# Substitutions at the interface of a minibinder against an L7ae family protein

The target was a 50S ribosomal protein L7ae family protein from Mesoaciditogaceae, possibly a single domain of it, and the binder was an 81-residue helical minibinder.

Target sequence: MEDRDASVHGRRVQRFMKEKDEKQILGMLGFAAKTGKIVLGQKALKSYITNFQSDKILIFASDRGESVDSLIKKCKSNNVPFVKLNCDKKTIGKAVGKAEVSAVGIIESTFVSGIKKIIYDDSTGGI

Starting binder sequence: MSRASRLIERAIRLLDAGADKDEVIDALLDVMNALFDDDDVDDDDIRRFARFLPRLARKYPDLFPIGFQALKLYLEAKRNQ

This is the structural model for those sequences.
């Protein structure tokens, strides 16, 4: 039995996410990208959601399109945690070395755990 | 002195000064990204980062796995060059 924290799904409207938390998530994304530990693209992200056998998290831009909303539905039906950032797809793109990125997954469990702690831990900061 | 060296020294100073966890996380992420962004990272920088990790773990043990994984990934990338 897997003990999933449903509160990750409750962060779809990120009015309460601190700017520092998003900066730290972007820093982790940048490092993950440099080390080849991210997943990009609609087809690859659908497979990541359903088939990747380790800790998962998807990170979404604020100005994402309708096709990305189908990924959110897929995360929910597969109990995959996700976070909606307040920053736009150009900002995420810059962090990972692309022009624009609406959604990104992470394939390194240590970095997934770090991002989850940033999202869930509001007492002393992230990670 | 390289940018990586300056950032590692800054991270050590923040730990020693009792900086809060958010400041230390930011410093750790800056070091990690500098190790991969900069082309002037040398063996002394890597040894200094490796020595920083036990000091980090004493105060913020949950940050150690992140820094250690970054070191492992760097060494793997260097070996494959």

The site was a mostly helical surface of the target, where hydrophobic M28, F31 and F111 were bordered by polar and charged residues, including K20, Q24, K34, K37 and E108. Helix 2 of the binder ran from target K20 to T35, while helix 4 covered M28, F31 and the stretch from E108 to F111.

All structures and outcomes here were computed predictions, and none was measured in a laboratory. Each variant was made from, and compared with, the best design so far, called the working design. Substitutions always refer to the binder and were carried forward only where stated.

## 1. A70D

Binder A70, in helix 4, rested against target F31. The predicted effect of A70D was strongly negative. No reliable binding mode emerged, probably because a carboxylate pressed against an aromatic ring gives up its water without gaining a polar partner.

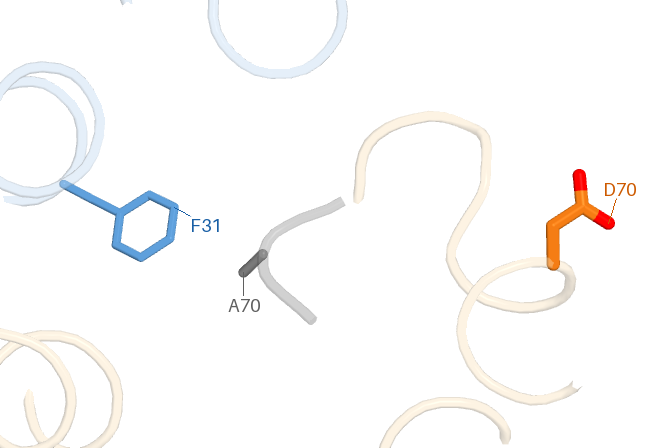
A70D beside target F31, overlaid on the earlier design's pose, with the old side chain in gray, the new one in orange and the target in blue. Here and below, any dashes link polar atoms that lie close in one sampled model; a bond that most other predictions lack is treated as absent in the text.

## 2. D22E

Binder D22, in helix 2, lay against target K20 and formed a salt bridge with it. The calculation heavily disfavored D22E. Glutamate kept both interactions, but farther along the helix binder N33 lost its hydrogen bond to the target G27 backbone and binder F36 left target K34. The longer side chain may have shifted the helix, although the local contacts did not explain so large a penalty.

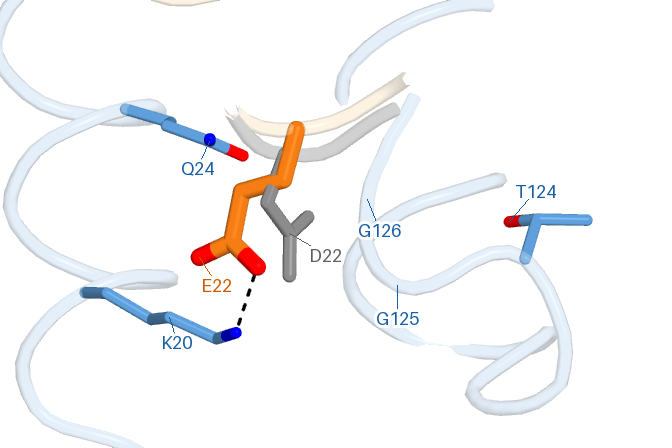
D22E with target K20, Q24 and T124 to G126.

## 3. N33H

Binder N33, in helix 2, hydrogen-bonded to target K34 and to the backbone of G27 and F31. N33H was expected to enhance affinity and entered the working design.

Histidine kept the bonds to G27 and K34, gave up the one to F31, and packed against G30, F31 and K34. Because glycine leaves a helix surface open, a flat ring that can also hydrogen-bond plausibly suited this spot. Elsewhere, binder K21 reached target I127, and binder I66 lost touch with target T110.

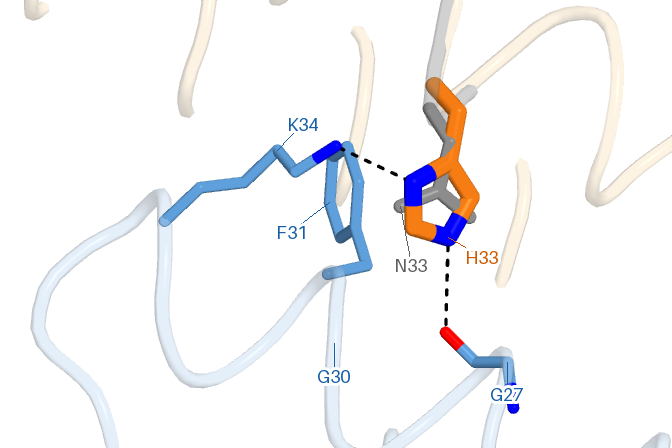
N33H with target G27, G30, F31 and K34.

## 4. M32S

Binder M32, in helix 2, packed against target F31. With M32S, the binder was much less likely to bind, by the model. The complex could not be placed with confidence, which suggested that small, polar serine could not replace the nonpolar surface that methionine offered the ring.

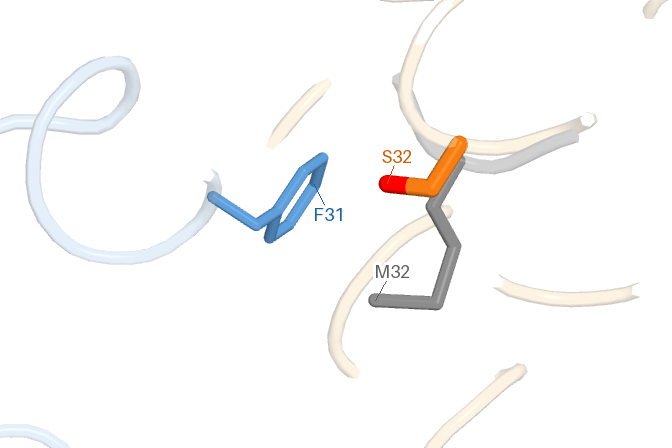
M32S beside target F31, overlaid on the earlier design's pose.

## 5. D22E/D26N/L73Q

In helix 2, binder D22 paired with target K20 and made a backbone hydrogen bond to Q24, to which binder D26 also bonded. Binder L73, in helix 4, contacted target T35 and F111. Together, the substitutions were predicted to be highly deleterious.

E22 stayed against K20 but lost the salt bridge and the Q24 bond, and N26 only grazed target K23 and Q24. Q73 hydrogen-bonded to T35 but left F111. D22E had already fared poorly alone, so the other substitutions could not be judged.

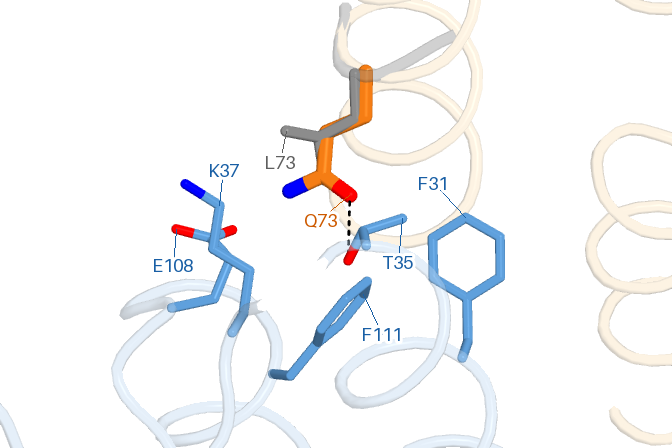
L73Q with target F31, T35, K37, E108 and F111.

## 6. L29V

Binder L29, midway along helix 2, sat against target Q24 and M28. L29V was expected to reduce affinity. Valine touched only target G27, apparently too short to reach leucine's partners, and its branching near the backbone is also less suited to a helix.

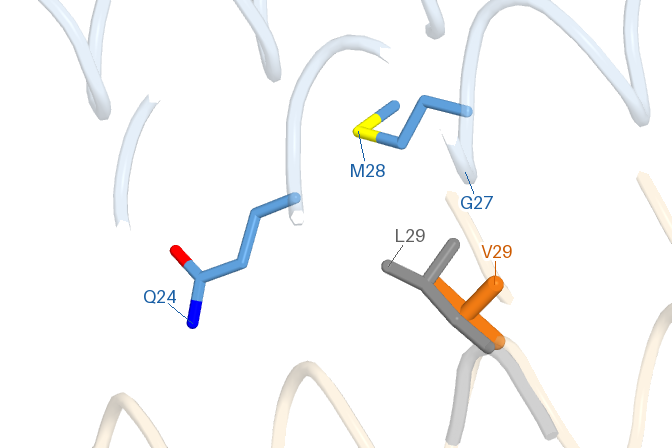
L29V with target Q24, G27 and M28.

## 7. I25W/M32V/H33W

In helix 2, binder I25 contacted target Q24 and I127, M32 contacted F31, and H33 lay over G30, F31 and K34 while bonding to G27 and K34. The combination was strongly disfavored by the calculation. It yielded no dependable pose. The tryptophans may have crowded the interface, or valine may have fallen short of F31, but these effects could not be separated.

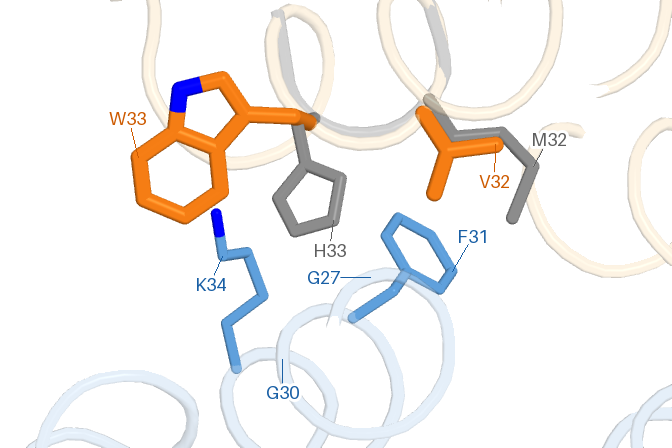
H33W and M32V with target G27, G30, F31 and K34, overlaid on the earlier design's pose.

## 8. L29A

L29A shortened the binder leucine that packed against target Q24 and M28 to a methyl group. A large reduction in affinity was expected, and the model found no convincing arrangement of the complex. Alanine favors helices yet fared worse than valine, which pointed to lost hydrophobic volume as the main cost.

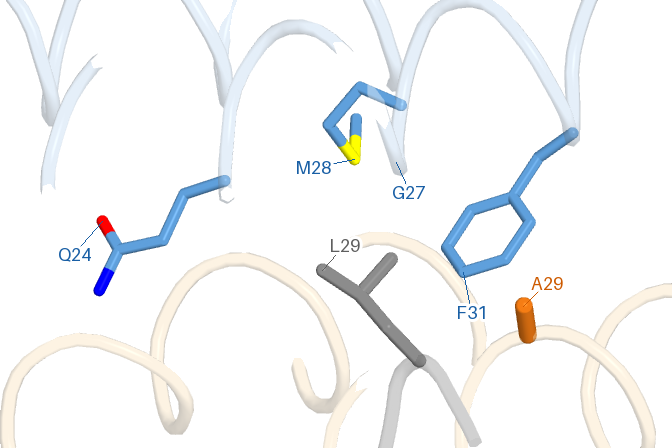
L29A with target Q24, G27, M28 and F31.

## 9. L63N

Binder L63, in helix 4, touched I127, the target's terminal residue. For L63N the predicted effect was large and negative. Asparagine made no consistent contact with the target, and binder K21 also lost I127. A polar amide was probably a poor partner for isoleucine, and it may also have disturbed the binder's own packing.

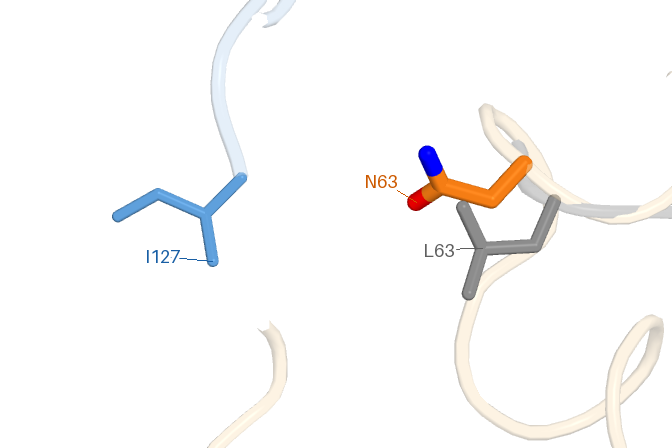
L63N with target I127.

## 10. I66F

Binder I66, in helix 4, packed against target M28 and I127. By the model, I66F made the binder far less likely to bind. Phenylalanine kept M28 and reached T110 and F111, but both it and binder K21 lost I127. The rigid ring may have fitted this space less well than the compact isoleucine, despite its new neighbors.

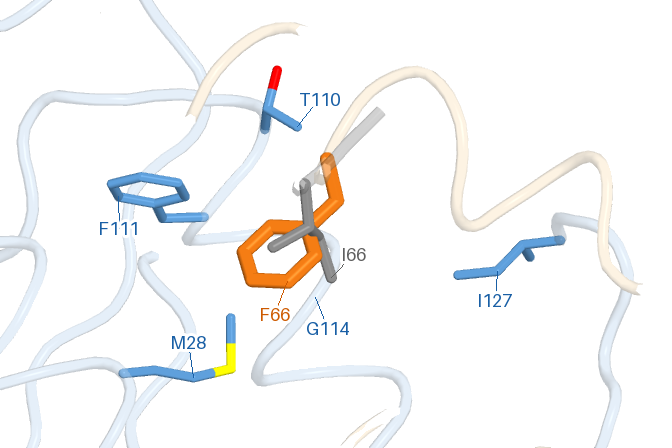
I66F with target M28, T110, F111, G114 and I127.

## 11. D22T

Binder D22 packed and formed a salt bridge with target K20, and made a backbone hydrogen bond to Q24. D22T was predicted to be neutral, and aspartate was retained.

Threonine lost the salt bridge but kept the packing and the backbone bond. Set beside D22E, this suggested that a short side chain mattered more than charge. Binder K21 lost target I127 here too, so that loss alone was unlikely to explain the penalties of other variants.

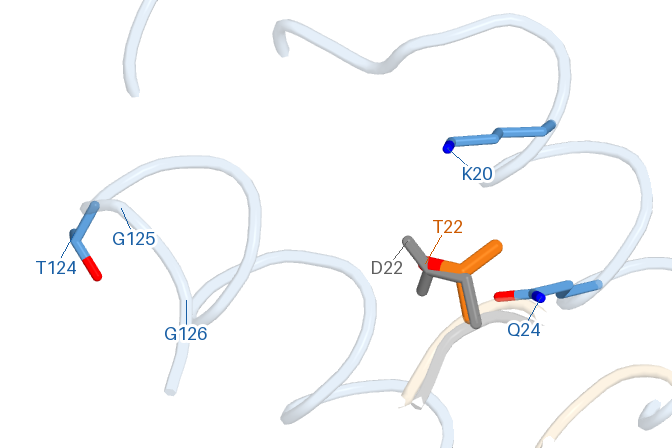
D22T with target K20, Q24 and T124 to G126.

## 12. I25F/D26N/F36V

Along helix 2, binder I25 contacted target Q24 and I127, D26 hydrogen-bonded to Q24, and F36 lay on F31 and T35. The calculation favored this variant, and all three substitutions joined N33H in the working design.

F25 kept isoleucine's partners and extended to target M28 and I118, while N26 preserved the Q24 bond. V36 packed against F31 and K34. Nearby, binder D37 gained packing with target K34 and binder L73 with target F31, although D22 lost its backbone bond to Q24. Fuller hydrophobic packing at position 25 was a plausible contributor, but no substitution was tested alone.

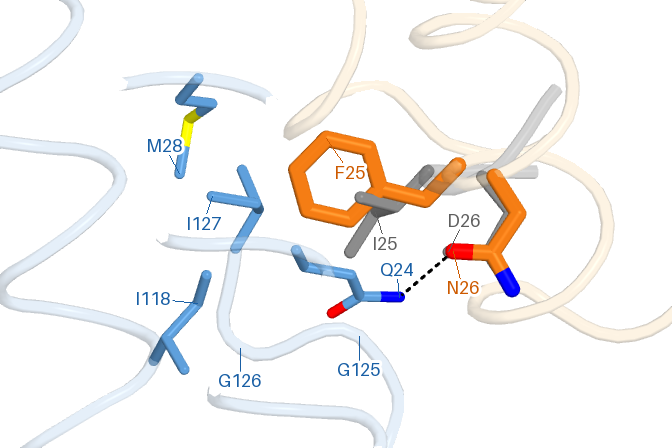
I25F and D26N with target Q24, M28, I118 and G125 to I127.

## 13. M32D/H33L/Q69Y

Binder M32 and H33 both touched target F31, and H33 also bonded to G27 and K34. Binder Q69, in helix 4, hydrogen-bonded to target E108 and packed against it, T110 and F111. The predicted effect of replacing all three was severely negative. The binding mode became uncertain. A charge beside F31 and the loss of histidine's hydrogen bonds were both plausible causes, and the role of tyrosine remained unknown.

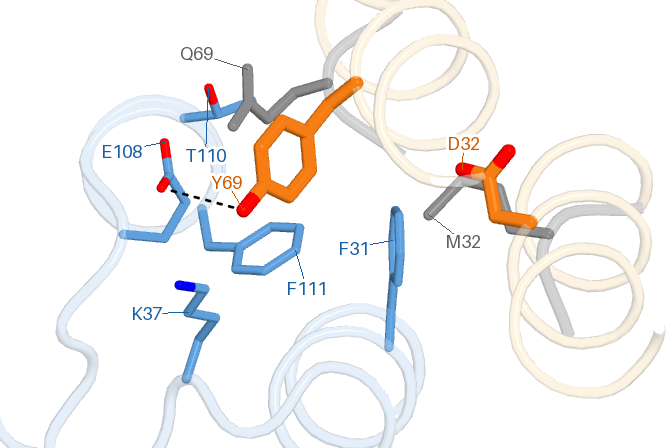
Q69Y and M32D with target F31, K37, E108, T110 and F111.

## 14. I66Y

Binder I66 still contacted target M28 and I127. I66Y was predicted to be deleterious. Tyrosine touched M28, T110, F111 and G114 but not I127, and binder F25 lost target I118. As with phenylalanine, an aromatic ring here seemed to gain contacts at the expense of the existing fit.

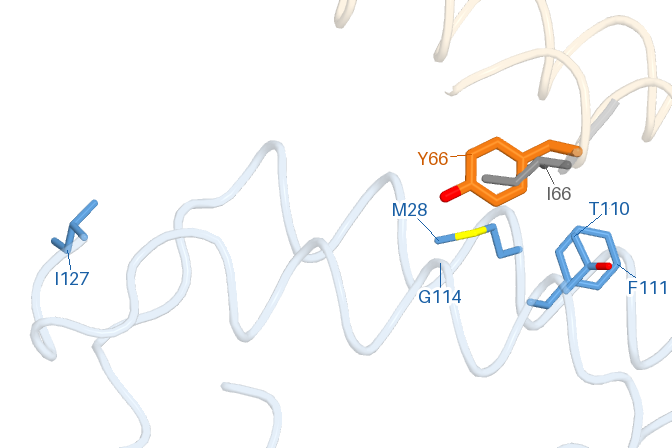
I66Y with target M28, T110, F111, G114 and I127.

## 15. F25Y/N26H/M32I

Binder F25 packed among target Q24, M28, I118 and I127, N26 bonded to Q24, and M32 contacted F31. This variant was much less likely to bind, by the model, which could not settle on a pose. The tyrosine hydroxyl may have been unwelcome among nonpolar residues, or isoleucine may have lacked methionine's reach. Neither these substitutions nor N26H could be assessed individually.

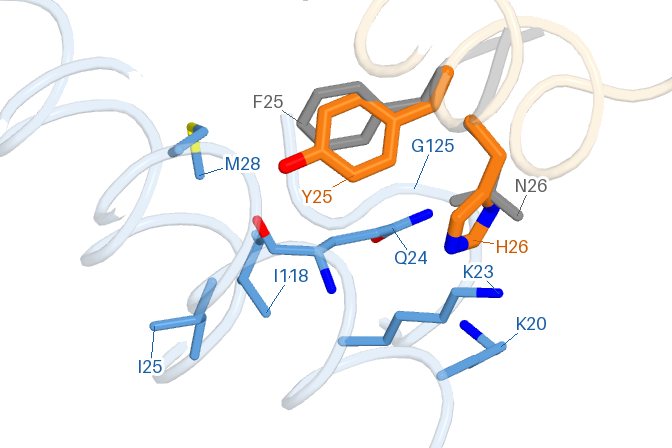
F25Y and N26H with target K20, K23, Q24, M28 and I118, overlaid on the earlier design's pose.

## 16. F25L/N26R/A70D

Binder F25 and N26 both met target Q24, with F25 also reaching M28, I118 and I127, while binder A70 faced target F31. The substitutions were expected to reduce affinity sharply. No trustworthy complex was obtained. A70D alone had done the same earlier, so little could be inferred about leucine or arginine.

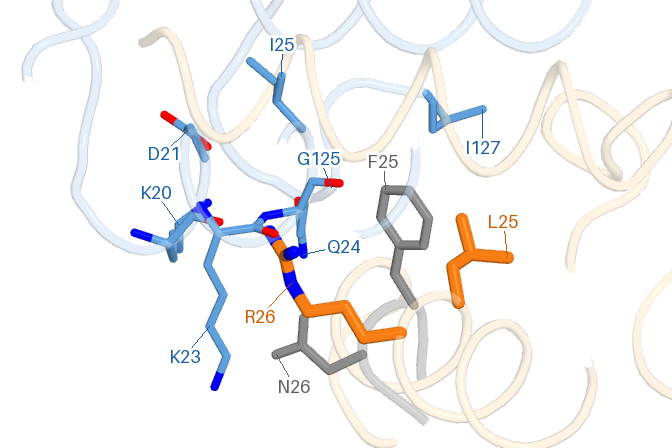
F25L and N26R with target K20, K23, Q24 and I127, overlaid on the earlier design's pose.

## 17. D22E/H33F/E76F

Binder D22 paired with target K20 and bonded to Q24, H33 bonded to G27 and K34, and E76, in helix 4, formed a salt bridge with target K37. The calculation strongly disfavored the variant.

E22 kept K20 but lost Q24. F33 covered G27, G30, F31 and K34 without hydrogen bonding, and F76 had no stable partner on the target. The lost polar interactions may have contributed, but D22E could have accounted for the result by itself.

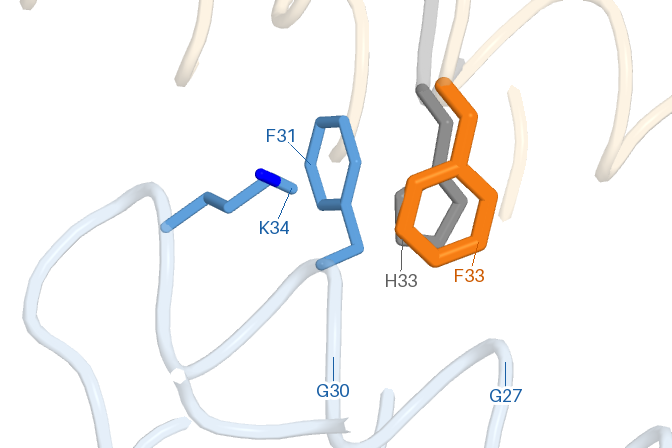
H33F with target G27, G30, F31 and K34.

## Final design

The best design was variant 12, which carried I25F/D26N/N33H/F36V. It had a confidently predicted interface and was far more likely to bind than the starting design, by the model.

Final binder sequence: MSRASRLIERAIRLLDAGADKDEVFNALLDVMHALVDDDDVDDDDIRRFARFLPRLARKYPDLFPIGFQALKLYLEAKRNQ

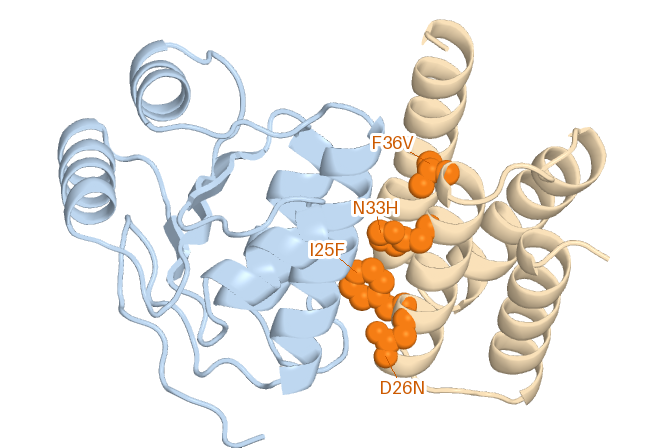
The final complex, with the target in pale blue, the binder in pale orange and side chains that differ from the start as orange spheres.

## What the predictions favored for this target

The predictions favored a closely fitted hydrophobic center. On the binder, this meant leucine at 29 against target Q24 and M28, methionine at 32 and alanine at 70 against F31, leucine at 63 against I127, and isoleucine at 66 against M28 and I127. Histidine at 33, which both packed and hydrogen-bonded near target G27 to K34, was the only substitution favored on its own. F25, N26 and V36 were favored as a set.

At the edge, binder position 22 accepted a short aspartate or threonine beside target K20. The final model also paired binder D37 with target K34, E76 with K37 and Q69 with E108, and placed binder L73 against F31 and F111, although none of these was tested in isolation.

The calculations argued against shortening binder position 29, placing serine at 32, asparagine at 63 or aspartate at 70, putting an aromatic ring at 66, and lengthening 22 to glutamate.